Mutating a nanobody against a putative Rhizobium quinol monooxygenase

The target is a putative quinol monooxygenase from an unclassified Rhizobium, possibly just one domain of it. The site spans an exposed strand, the helix before it and a neighboring loop. All structures and binding effects here are predicted by computation, not measured in a laboratory.

Target sequence: MLMVTGTVRLMDGDATAFAADLDSLASAARGRPGNLFFSAEVHDGDVAGFCVVELWRDQPSLSGHLAARDTADFIKRWGEKMIADIRKYDVVNERMLIDRQD

Starting nanobody: QVQLQESGGGLVQPGGSLRLSCAASGSLTGFNAMGWYRQAPGKQRELVAAIRRDGKRKYADSVKGRFTISRDNAKNTVYLQMNSLKPEDTAVYYCTAQNILYFLLYWGQGTQVTVSS

Structure prediction before any mutation:
Amino acid sequence: MLMVTGTVRLMDGDATAFAADLDSLASAARGRPGNLFFSAEVHDGDVAGFCVVELWRDQPSLSGHLAARDTADFIKRWGEKMIADIRKYDVVNERMLIDRQD
Amino acid sequence: QVQLQESGGGLVQPGGSLRLSCAASGSLTGFNAMGWYRQAPGKQRELVAAIRRDGKRKYADSVKGRFTISRDNAKNTVYLQMNSLKPEDTAVYYCTAQNILYFLLYWGQGTQVTVSS
């Protein structure tokens, strides 16, 4: 299972259009094979900055999302106008937040 | 791997000035943006200033008119001129470089700026 998390921030251009495109991409991603979670939310009152959290079943599922046409179109439109720091992590041993006591 | 080294931090009185420098281990032309973030005690990291490859600059509202970001491609260095410093500017300042091809932001180790009487 892969966790993807980080931030994106628009440095130049229409912040409303950026937010709308990012919301559309998030909605599309939630419908993709192997997506387990996708959230892109405004970070700390910055209307042009977003915190992204994603969970993907496996690397082929994530790779499918990254190769999708709408993802490529988003990067083409916004890539040179934004700052992004997004990392992926292998996550293992999923369990309840609170350990059961026997 | 890109290395970023900050310098120019220190202790300064309110109303004073400092100039931060950030030397990169490689060419700045490979990055779509360079910038400065800061983190005050108990606060999240925040963007202070950024400069794009095309020279366009952005500032946090709290520093507009007081801080100026610039870059020197021949020296692979980015600068932050900080004027009219206030106690609220006290923080660790981090240099950053953006490689958008990989959605990757490189971080320096930080330099302390303290504004106090």
């Amino acid at each position: 299972m892969l966790m993807v998390t980080g931030t994106v921030r628009l440095m130049d251009g229409d912040a409303t259009a950026f937010a709308a495109d990012l919301d559309s991409l998030a909605s599309a991603a939630r419908g993709r094979p192997g997506n387990l979670f996708f959230s892109a939310e405004v970070h700390d009152g910055d209307v042009a900055g977003f915190c992204v959290v994603e969970l993907w079943r496996d690397q082929p599922s994530l790779s499918g999302h990254l190769a999708a046409r709408d993802t490529a179109d988003f990067i083409k439109r916004w890539g040179e106008k934004m700052i992004a720091d997004i990392r992926k992590y292998d996550v293992v041993n999923e369990r309840m937040l609170i350990d059961r006591q026997d | 791997q890109v290395q970023l080294q900050e310098s120019g931090g220190g202790l300064v009185q309110p109303g004073g000035s400092l100039r931060l420098s950030c030397a990169a281990s490689g060419s700045l032309t490979g990055f779509n943006a360079m910038g400065w973030y800061r983190q005050a005690p108990g606060k999240q990291r925040e963007l202070v200033a950024a400069i794009r490859r095309d020279g366009k600059r952005k500032y946090a509202d709290s520093v507009k008119g007081r801080f100026t970001i610039s870059r020197d491609n021949a020296k692979n260095t980015v600068y932050l001129q900080m004027n009219s410093l206030k106690p609220e500017d006290t923080a660790v300042y981090y240099c950053t470089a953006q490689n958008i091809l990989y959605f990757l932001l490189y971080w320096g180790q930080g330099t302390q700026v303290t504004v106090s009487s």

Numbering is sequential along each chain, not by an antibody scheme. Initially, the nanobody's CDR3 lies along target residues Gly79 to Arg87, while CDR2 meets target Met11 and Asp12. Mutations are always in the binder, and each variant is built on and compared with the current lead, the best design so far.

1. Lys56Gln/Leu104Asn. Binder Lys56 in CDR2 forms a salt bridge with target Asp12, and Leu104 in CDR3 pairs its backbone with target Ala84. The variant ranks lower and is dropped. Gln56 still touches Asp12 but has no charge to offer, while Asn104 loses the backbone bond and only grazes the strand. Either loss could be responsible.

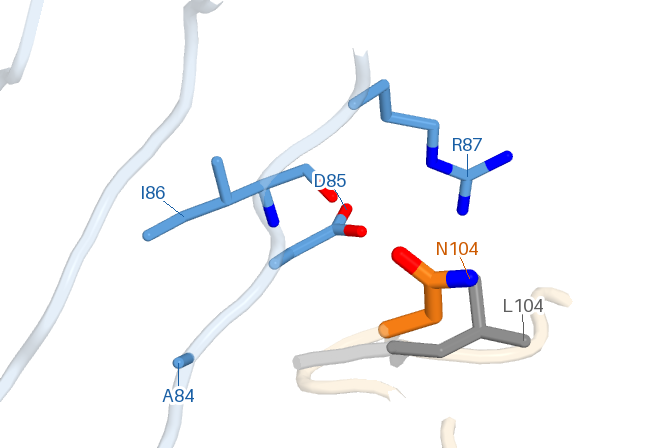
Leu104Asn beside target Ala84, Asp85, Ile86 and Arg87, with the old side chain gray, the new one orange and target residues blue. Each close-up shows one of several predicted models, with close polar atoms joined by dashes; the text goes by what most predictions agree on, which may be fewer bonds.

2. Asn32Ser/Leu101Arg. Asn32 in CDR1 brushes target Gly79, Glu80 and Met82, and Leu101 in CDR3 has no stable contact. This pair is predicted to strengthen binding and becomes the current lead. Ser32 only grazes Glu80 and Arg101 finds no lasting partner, so the contacts leave the gain unexplained.

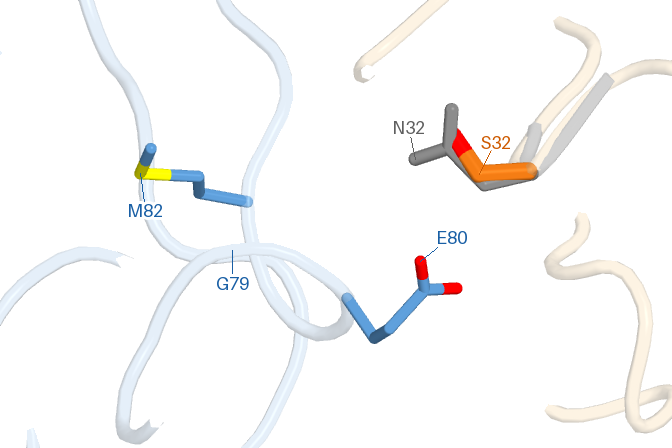
Asn32Ser near target Gly79, Glu80 and Met82.

3. Ile100Met/Tyr102Ile. In CDR3, Ile100 rests against target Gly79 and Met82, while Tyr102 skims target Ile86. The result is computed to be strongly unfavorable. Met100 keeps both contacts and adds Ala84, but Ile102 has no regular partner and binder Phe103 leaves Ile86. A change in loop shape may outweigh the added packing.

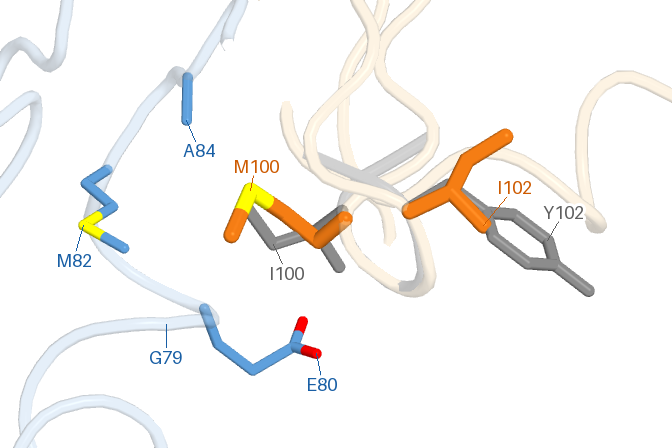
Ile100Met and Tyr102Ile with target Gly79, Glu80, Met82 and Ala84.

4. Phe103Tyr/Leu105Lys. Phe103 sits among target Ile75, Met82, Ala84 and Ile86, pairing its backbone with Ile86. Leu105 lies against target Ile83 and Asp85 and hydrogen-bonds through its backbone to Arg87. The variant ranks much lower. Tyr103 moves toward target Leu66 and Ile75, and Lys105 bonds to the Ala84 backbone instead. Lost strand contacts are a plausible cost, as is binder Arg45 approaching the likewise positive target Arg87.

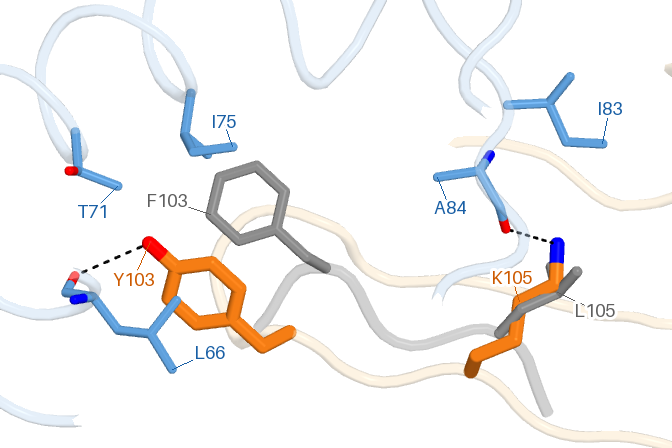
Phe103Tyr and Leu105Lys near target Leu66, Ile75, Ile83 and Ala84, with the old binder laid onto the new pose.

5. Ala33Val/Ile100Trp. Ala33 in CDR1 touches target Met11, and Ile100 covers target Gly79 and Met82. Predicted binding is about the same, so the current lead stays. Val33 adds a hydrophobic contact with Ile83, while Trp100 trades Met82 for Glu80. Binder Arg53 loses its salt bridge to Glu80, so gains and losses may cancel.

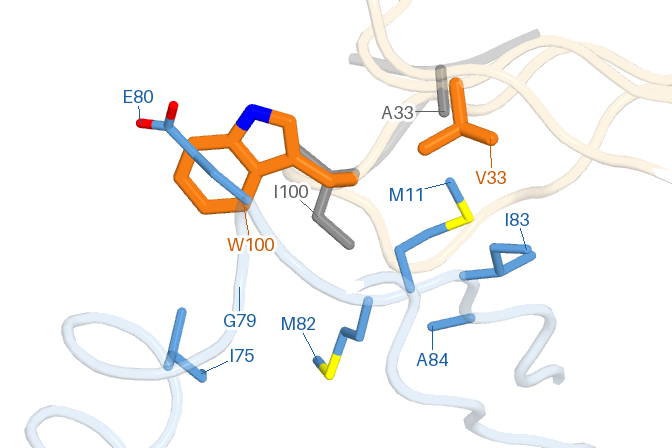
Ile100Trp and Ala33Val with target Met11, Gly79, Glu80, Met82 and Ile83.

6. Arg52Trp/Ile100Ser. Arg52 in CDR2 forms a salt bridge with target Asp12 and touches Met11 and Lys81, while Ile100 meets target Gly79 and Met82. This is expected to be a far weaker binder. Trp52 spreads over Met11, Glu80, Lys81 and Ile83 but abandons Asp12, and little Ser100 hardly reaches Glu80. The new packing probably cannot repay losing both a charge pair and a hydrophobic contact.

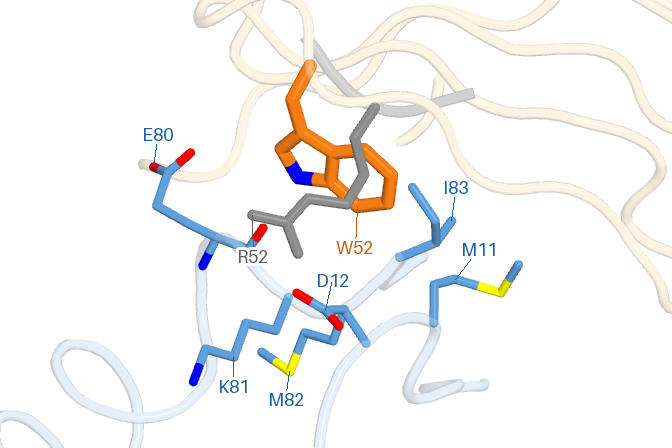
Arg52Trp among target Met11, Asp12, Glu80, Lys81 and Ile83.

7. Ser32Asp/Phe103Arg. Ser32 grazes target Glu80, and Phe103 occupies the hydrophobic patch around target Ile75, Met82 and Ile86. The variant ranks far lower, and no reliable complex is predicted. Putting a charge into that patch looks costly, although Asp32 beside acidic Glu80 could contribute too.

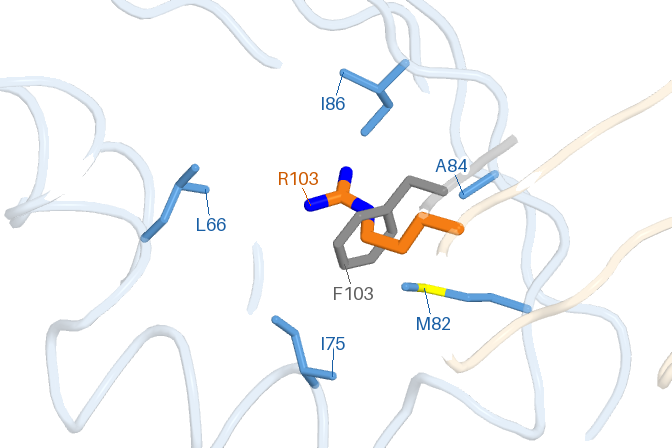
Phe103Arg laid onto the earlier design's pose, near target Leu66, Ile75, Met82 and Ile86.

8. Ala33Val/Leu105Asp. Ala33 contacts target Met11, and Leu105 runs along target Ile83, Asp85 and Arg87. The pair is computed to be favorable and becomes the current lead. The binder shifts position: Val33 and framework Tyr37 reach Ile83, Ser32 bonds to the Glu80 backbone, and Phe103 leaves Met82. Asp105 has no stable contact. Since Val33 brought no net gain in variant 5, Asp105 may help by letting the binder resettle, but neither mutation is tested alone.

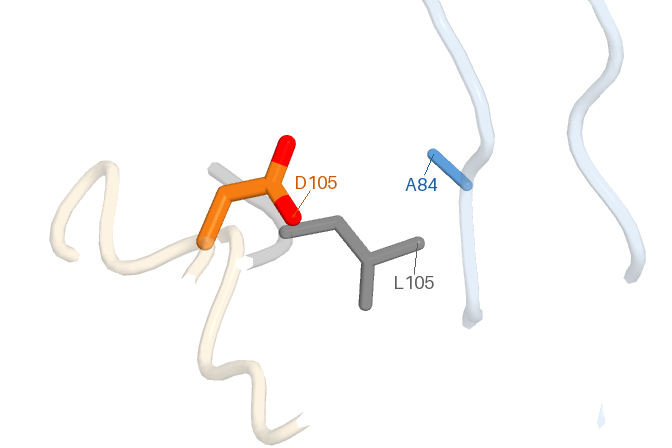
Leu105Asp near target Ala84, with the old binder laid onto the new pose.

9. Ser32Asp/Tyr102Leu. Ser32 now touches target Glu80 and bonds to its backbone, while Tyr102 only brushes it. The ranking is essentially unchanged, and neither mutation is kept. Asp32 loses that bond and sets like charges together, and Leu102 has no steady partner. New contacts, including binder Ala50 against Ile83, may compensate. Tolerance of Asp32 here points toward Arg103 as the problem in variant 7, though the pose has since changed.

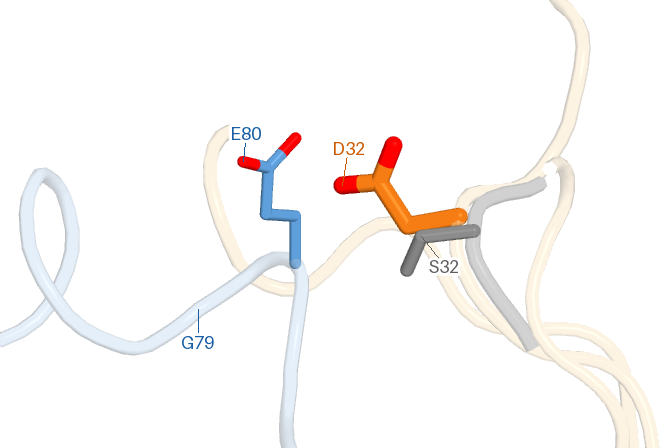
Ser32Asp beside target Gly79 and Glu80.

10. Ala50Ser/Tyr102Trp. Ala50 in CDR2 lies against target Met11, and Tyr102 skims target Glu80. These mutations are predicted to weaken binding greatly, leaving no trustworthy pose. A hydroxyl may suit the greasy Met11 surface poorly, or the larger ring may disturb CDR3.

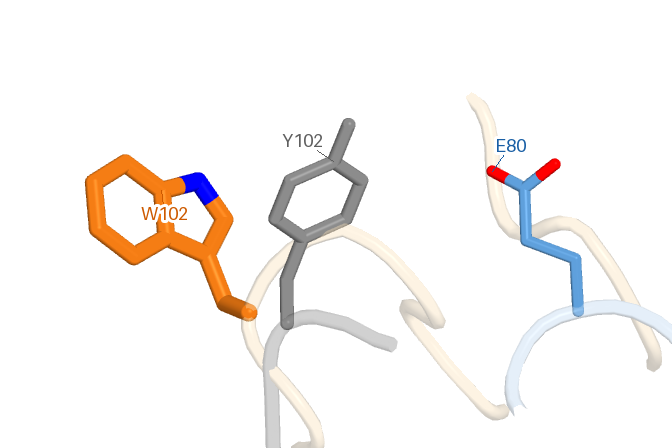
Tyr102Trp laid onto the earlier design's pose, near target Glu80.

11. Arg101Ser/Tyr102Phe. In the current lead, Arg101 lies across target Lys76, Gly79 and Glu80, with Tyr102 at the fringe of Glu80. The effect is computed to be roughly neutral, and the pair is set aside. Ser101 bonds to the backbone of Ile75 and Glu80, perhaps replacing what the long side chain provided. Phe102 remains peripheral, and binder Asn99 loses hold of Glu80.

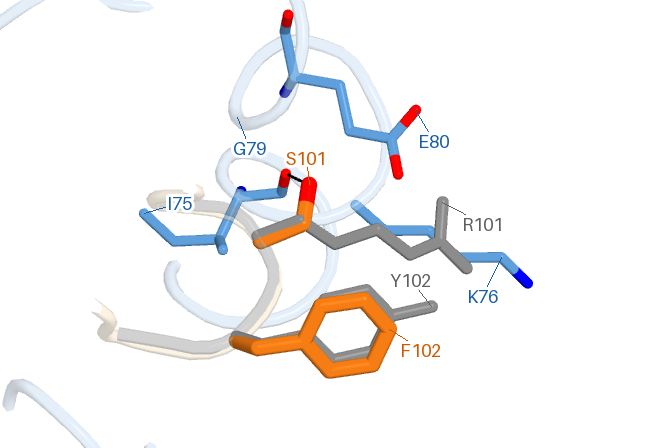
Arg101Ser and Tyr102Phe with target Ile75, Lys76, Gly79 and Glu80.

12. Ser32Lys/Tyr59Ile. Ser32 bonds to the backbone of target Glu80, while Tyr59 in CDR2 has no consistent contact. The variant ranks about level, leaving the current lead in place. Lys32 touches Glu80 without a hydrogen bond or salt bridge, and Ile59 stays uninvolved. With both Asp and Lys tolerated, charge at position 32 seems to matter little in this pose.

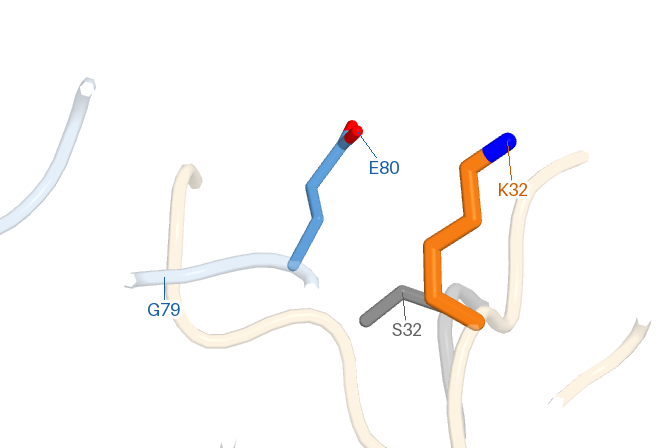
Ser32Lys beside target Gly79 and Glu80.

13. Lys56Tyr/Phe103Leu. Lys56 forms a salt bridge with target Asp12, while Phe103 has no stable contact in the current lead. A much weaker binder is expected, and its placement is uncertain. Removing the charge pair or the aromatic ring could be responsible, and this variant cannot separate them.

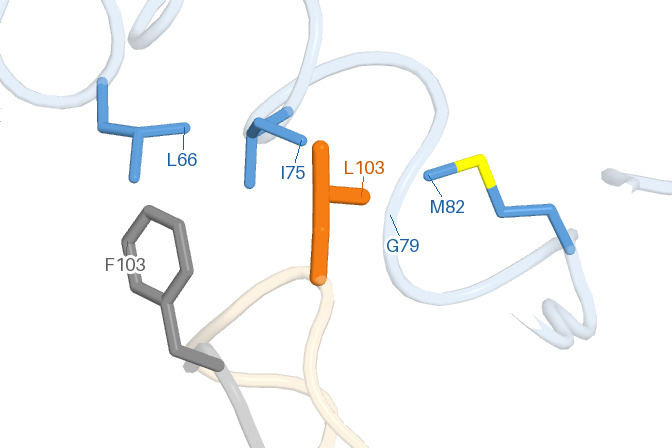
Phe103Leu laid onto the earlier design's pose, near target Leu66, Ile75, Gly79 and Met82.

14. Arg53Pro/Ile100Pro. Arg53 in CDR2 just reaches target Glu80. Ile100 rests on target Gly79 and Met82 and pairs its backbone with Gly79. Predicted binding hardly moves, and the pair is not kept. Pro53 has no steady contact, and Pro100, lacking an amide hydrogen, loses the backbone bond. Its nonpolar ring still covers Gly79 and Met82, which may be enough.

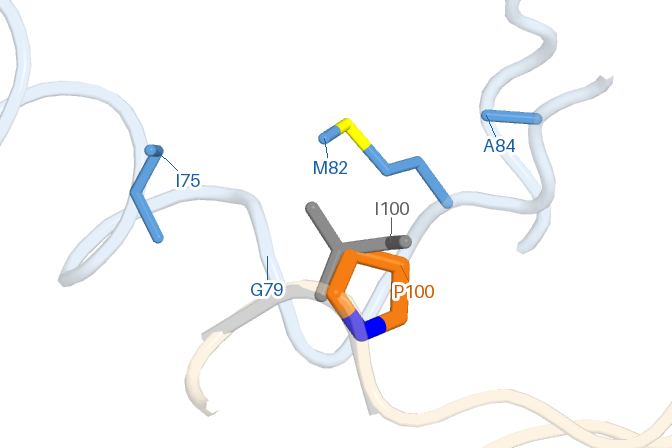
Ile100Pro with target Ile75, Gly79, Met82 and Ala84.

15. Thr96Asp/Ile100Glu. Thr96, at the base of CDR3, grazes target Ile83, and Ile100 sits on target Gly79 and Met82. The outcome is computed to be highly unfavorable, with no dependable pose. Both mutations would bring carboxylates to nonpolar surfaces on an already acidic stretch, probably at a cost in desolvation and repulsion.

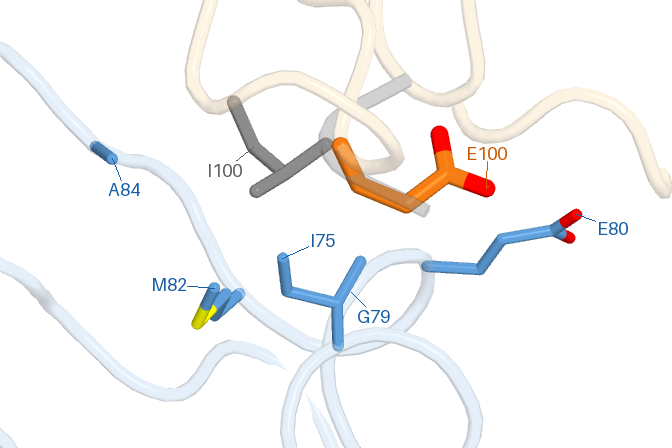
Ile100Glu near target Ile75, Gly79, Glu80, Met82 and Ala84.

16. Arg52Tyr/Tyr59Phe. Arg52 touches target Met11 and forms a salt bridge with Asp12, while Tyr59 has no regular partner. This variant ranks far lower and yields no convincing complex. Since position 59 tolerated Ile, losing Arg52 is the likelier cause, consistent with variant 6.

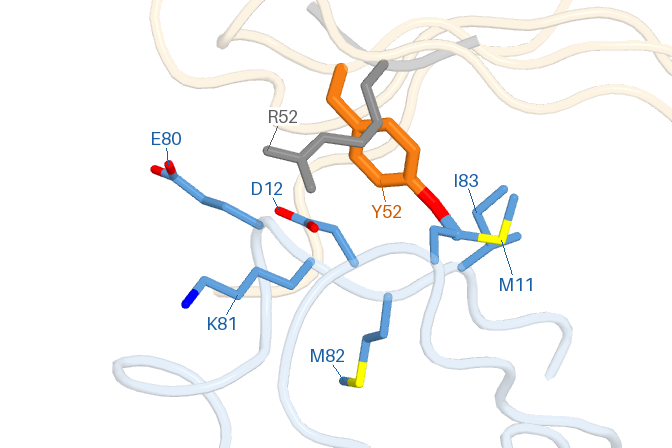
Arg52Tyr near target Met11, Asp12, Glu80, Lys81 and Ile83.

17. Lys56Tyr/Phe103Tyr. Lys56 again starts paired with target Asp12, and Phe103 without a stable contact. The variant ranks on a par with the current lead, which stays. Tyr56 lies against Met11 and Asp12, perhaps replacing the salt bridge with packing, and Tyr103 brushes Leu66 and Ile75. Only position 103 differs from variant 13, so Tyr is clearly preferred to Leu there, possibly because a ring supports the loop's shape. This also casts suspicion on Lys105 in variant 4, albeit in a different pose.

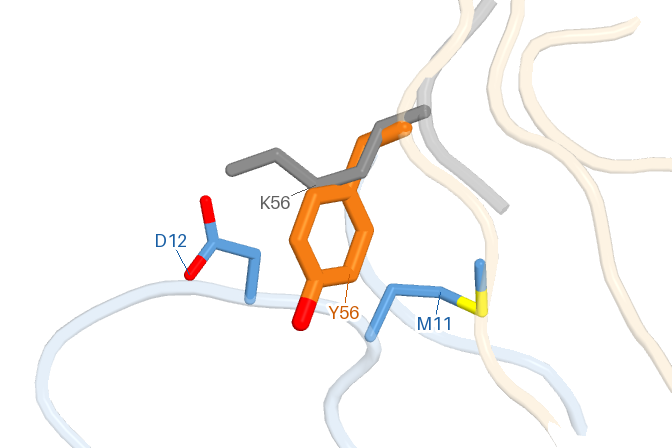
Lys56Tyr beside target Met11 and Asp12.

18. Gly30Ile/Ile100Trp. Gly30 in CDR1 has no lasting contact, while Ile100 touches target Met82 and Gly79 and bonds to the Gly79 backbone. The pair is predicted to strengthen binding and is kept. Trp100 preserves those interactions and extends to Ala84, and binder Ala50 gains Ile83. The shifted pose may accommodate the large ring better than in variant 5, though Ile30, without a steady contact itself, could help indirectly.

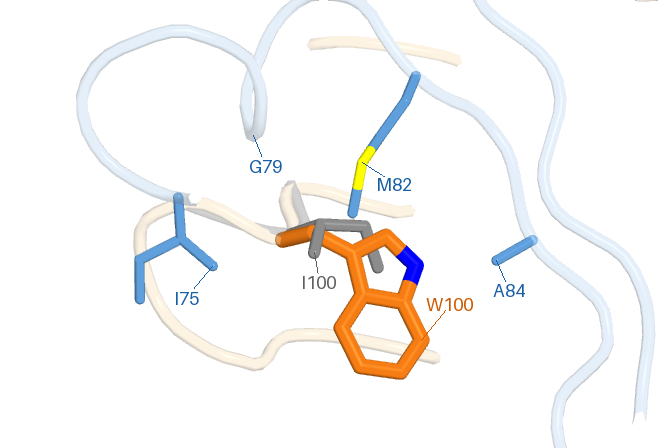
Ile100Trp with target Ile75, Gly79, Met82 and Ala84.

Variant 18 is the best design overall, carrying Gly30Ile/Asn32Ser/Ala33Val/Ile100Trp/Leu101Arg/Leu105Asp. It ranks far higher than the start, and its interface is predicted with confidence.

Final nanobody: QVQLQESGGGLVQPGGSLRLSCAASGSLTIFSVMGWYRQAPGKQRELVAAIRRDGKRKYADSVKGRFTISRDNAKNTVYLQMNSLKPEDTAVYYCTAQNWRYFLDYWGQGTQVTVSS

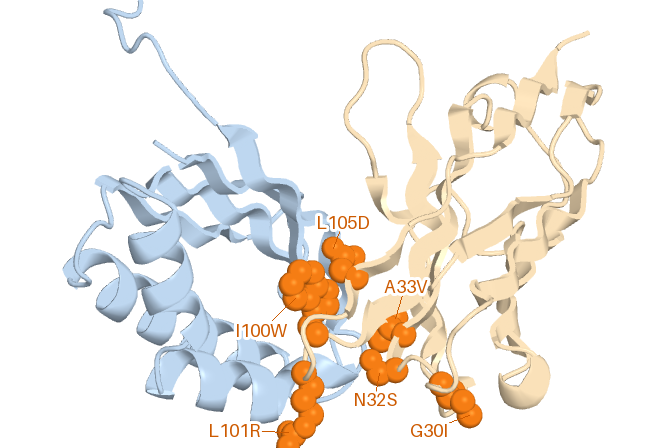
The whole final complex, with the target pale blue, the binder pale orange and side chains that differ from the start as orange spheres.

For this target, the predictions favor hydrophobic packing bordered by polar contacts. Binder Val33 and Ala50 cover target Met11 and Ile83, with Tyr37 and Leu47 also meeting Ile83. Position 100 seems to need a nonpolar side chain over target Gly79 and Met82: Trp is in the best design and Pro is tolerated, although the Met variant fares badly. Position 103 favors an aromatic ring near target Ile75.

Around that core, the predictions favor keeping binder Arg52 paired with target Asp12, supported by Lys56, where Tyr can also serve. Binder Gln98 bonds to the target Ala84 backbone, Asn99 to Glu80 and Arg101 to the Lys76 backbone, while framework Arg45 and Trp107 meet Asp85. Positions 32, 53, 59 and 101 appear more forgiving, and Asp at 105 is acceptable despite having no stable contact.

The predictions argue against aromatic replacements for Arg52, Ser or Glu at 100, and Leu or Arg at 103. They also suggest caution with Ser at 50, Asp at 96, Ile or Trp at 102, and Lys at 105. Because every mutation came with a partner, most of these preferences remain inferences.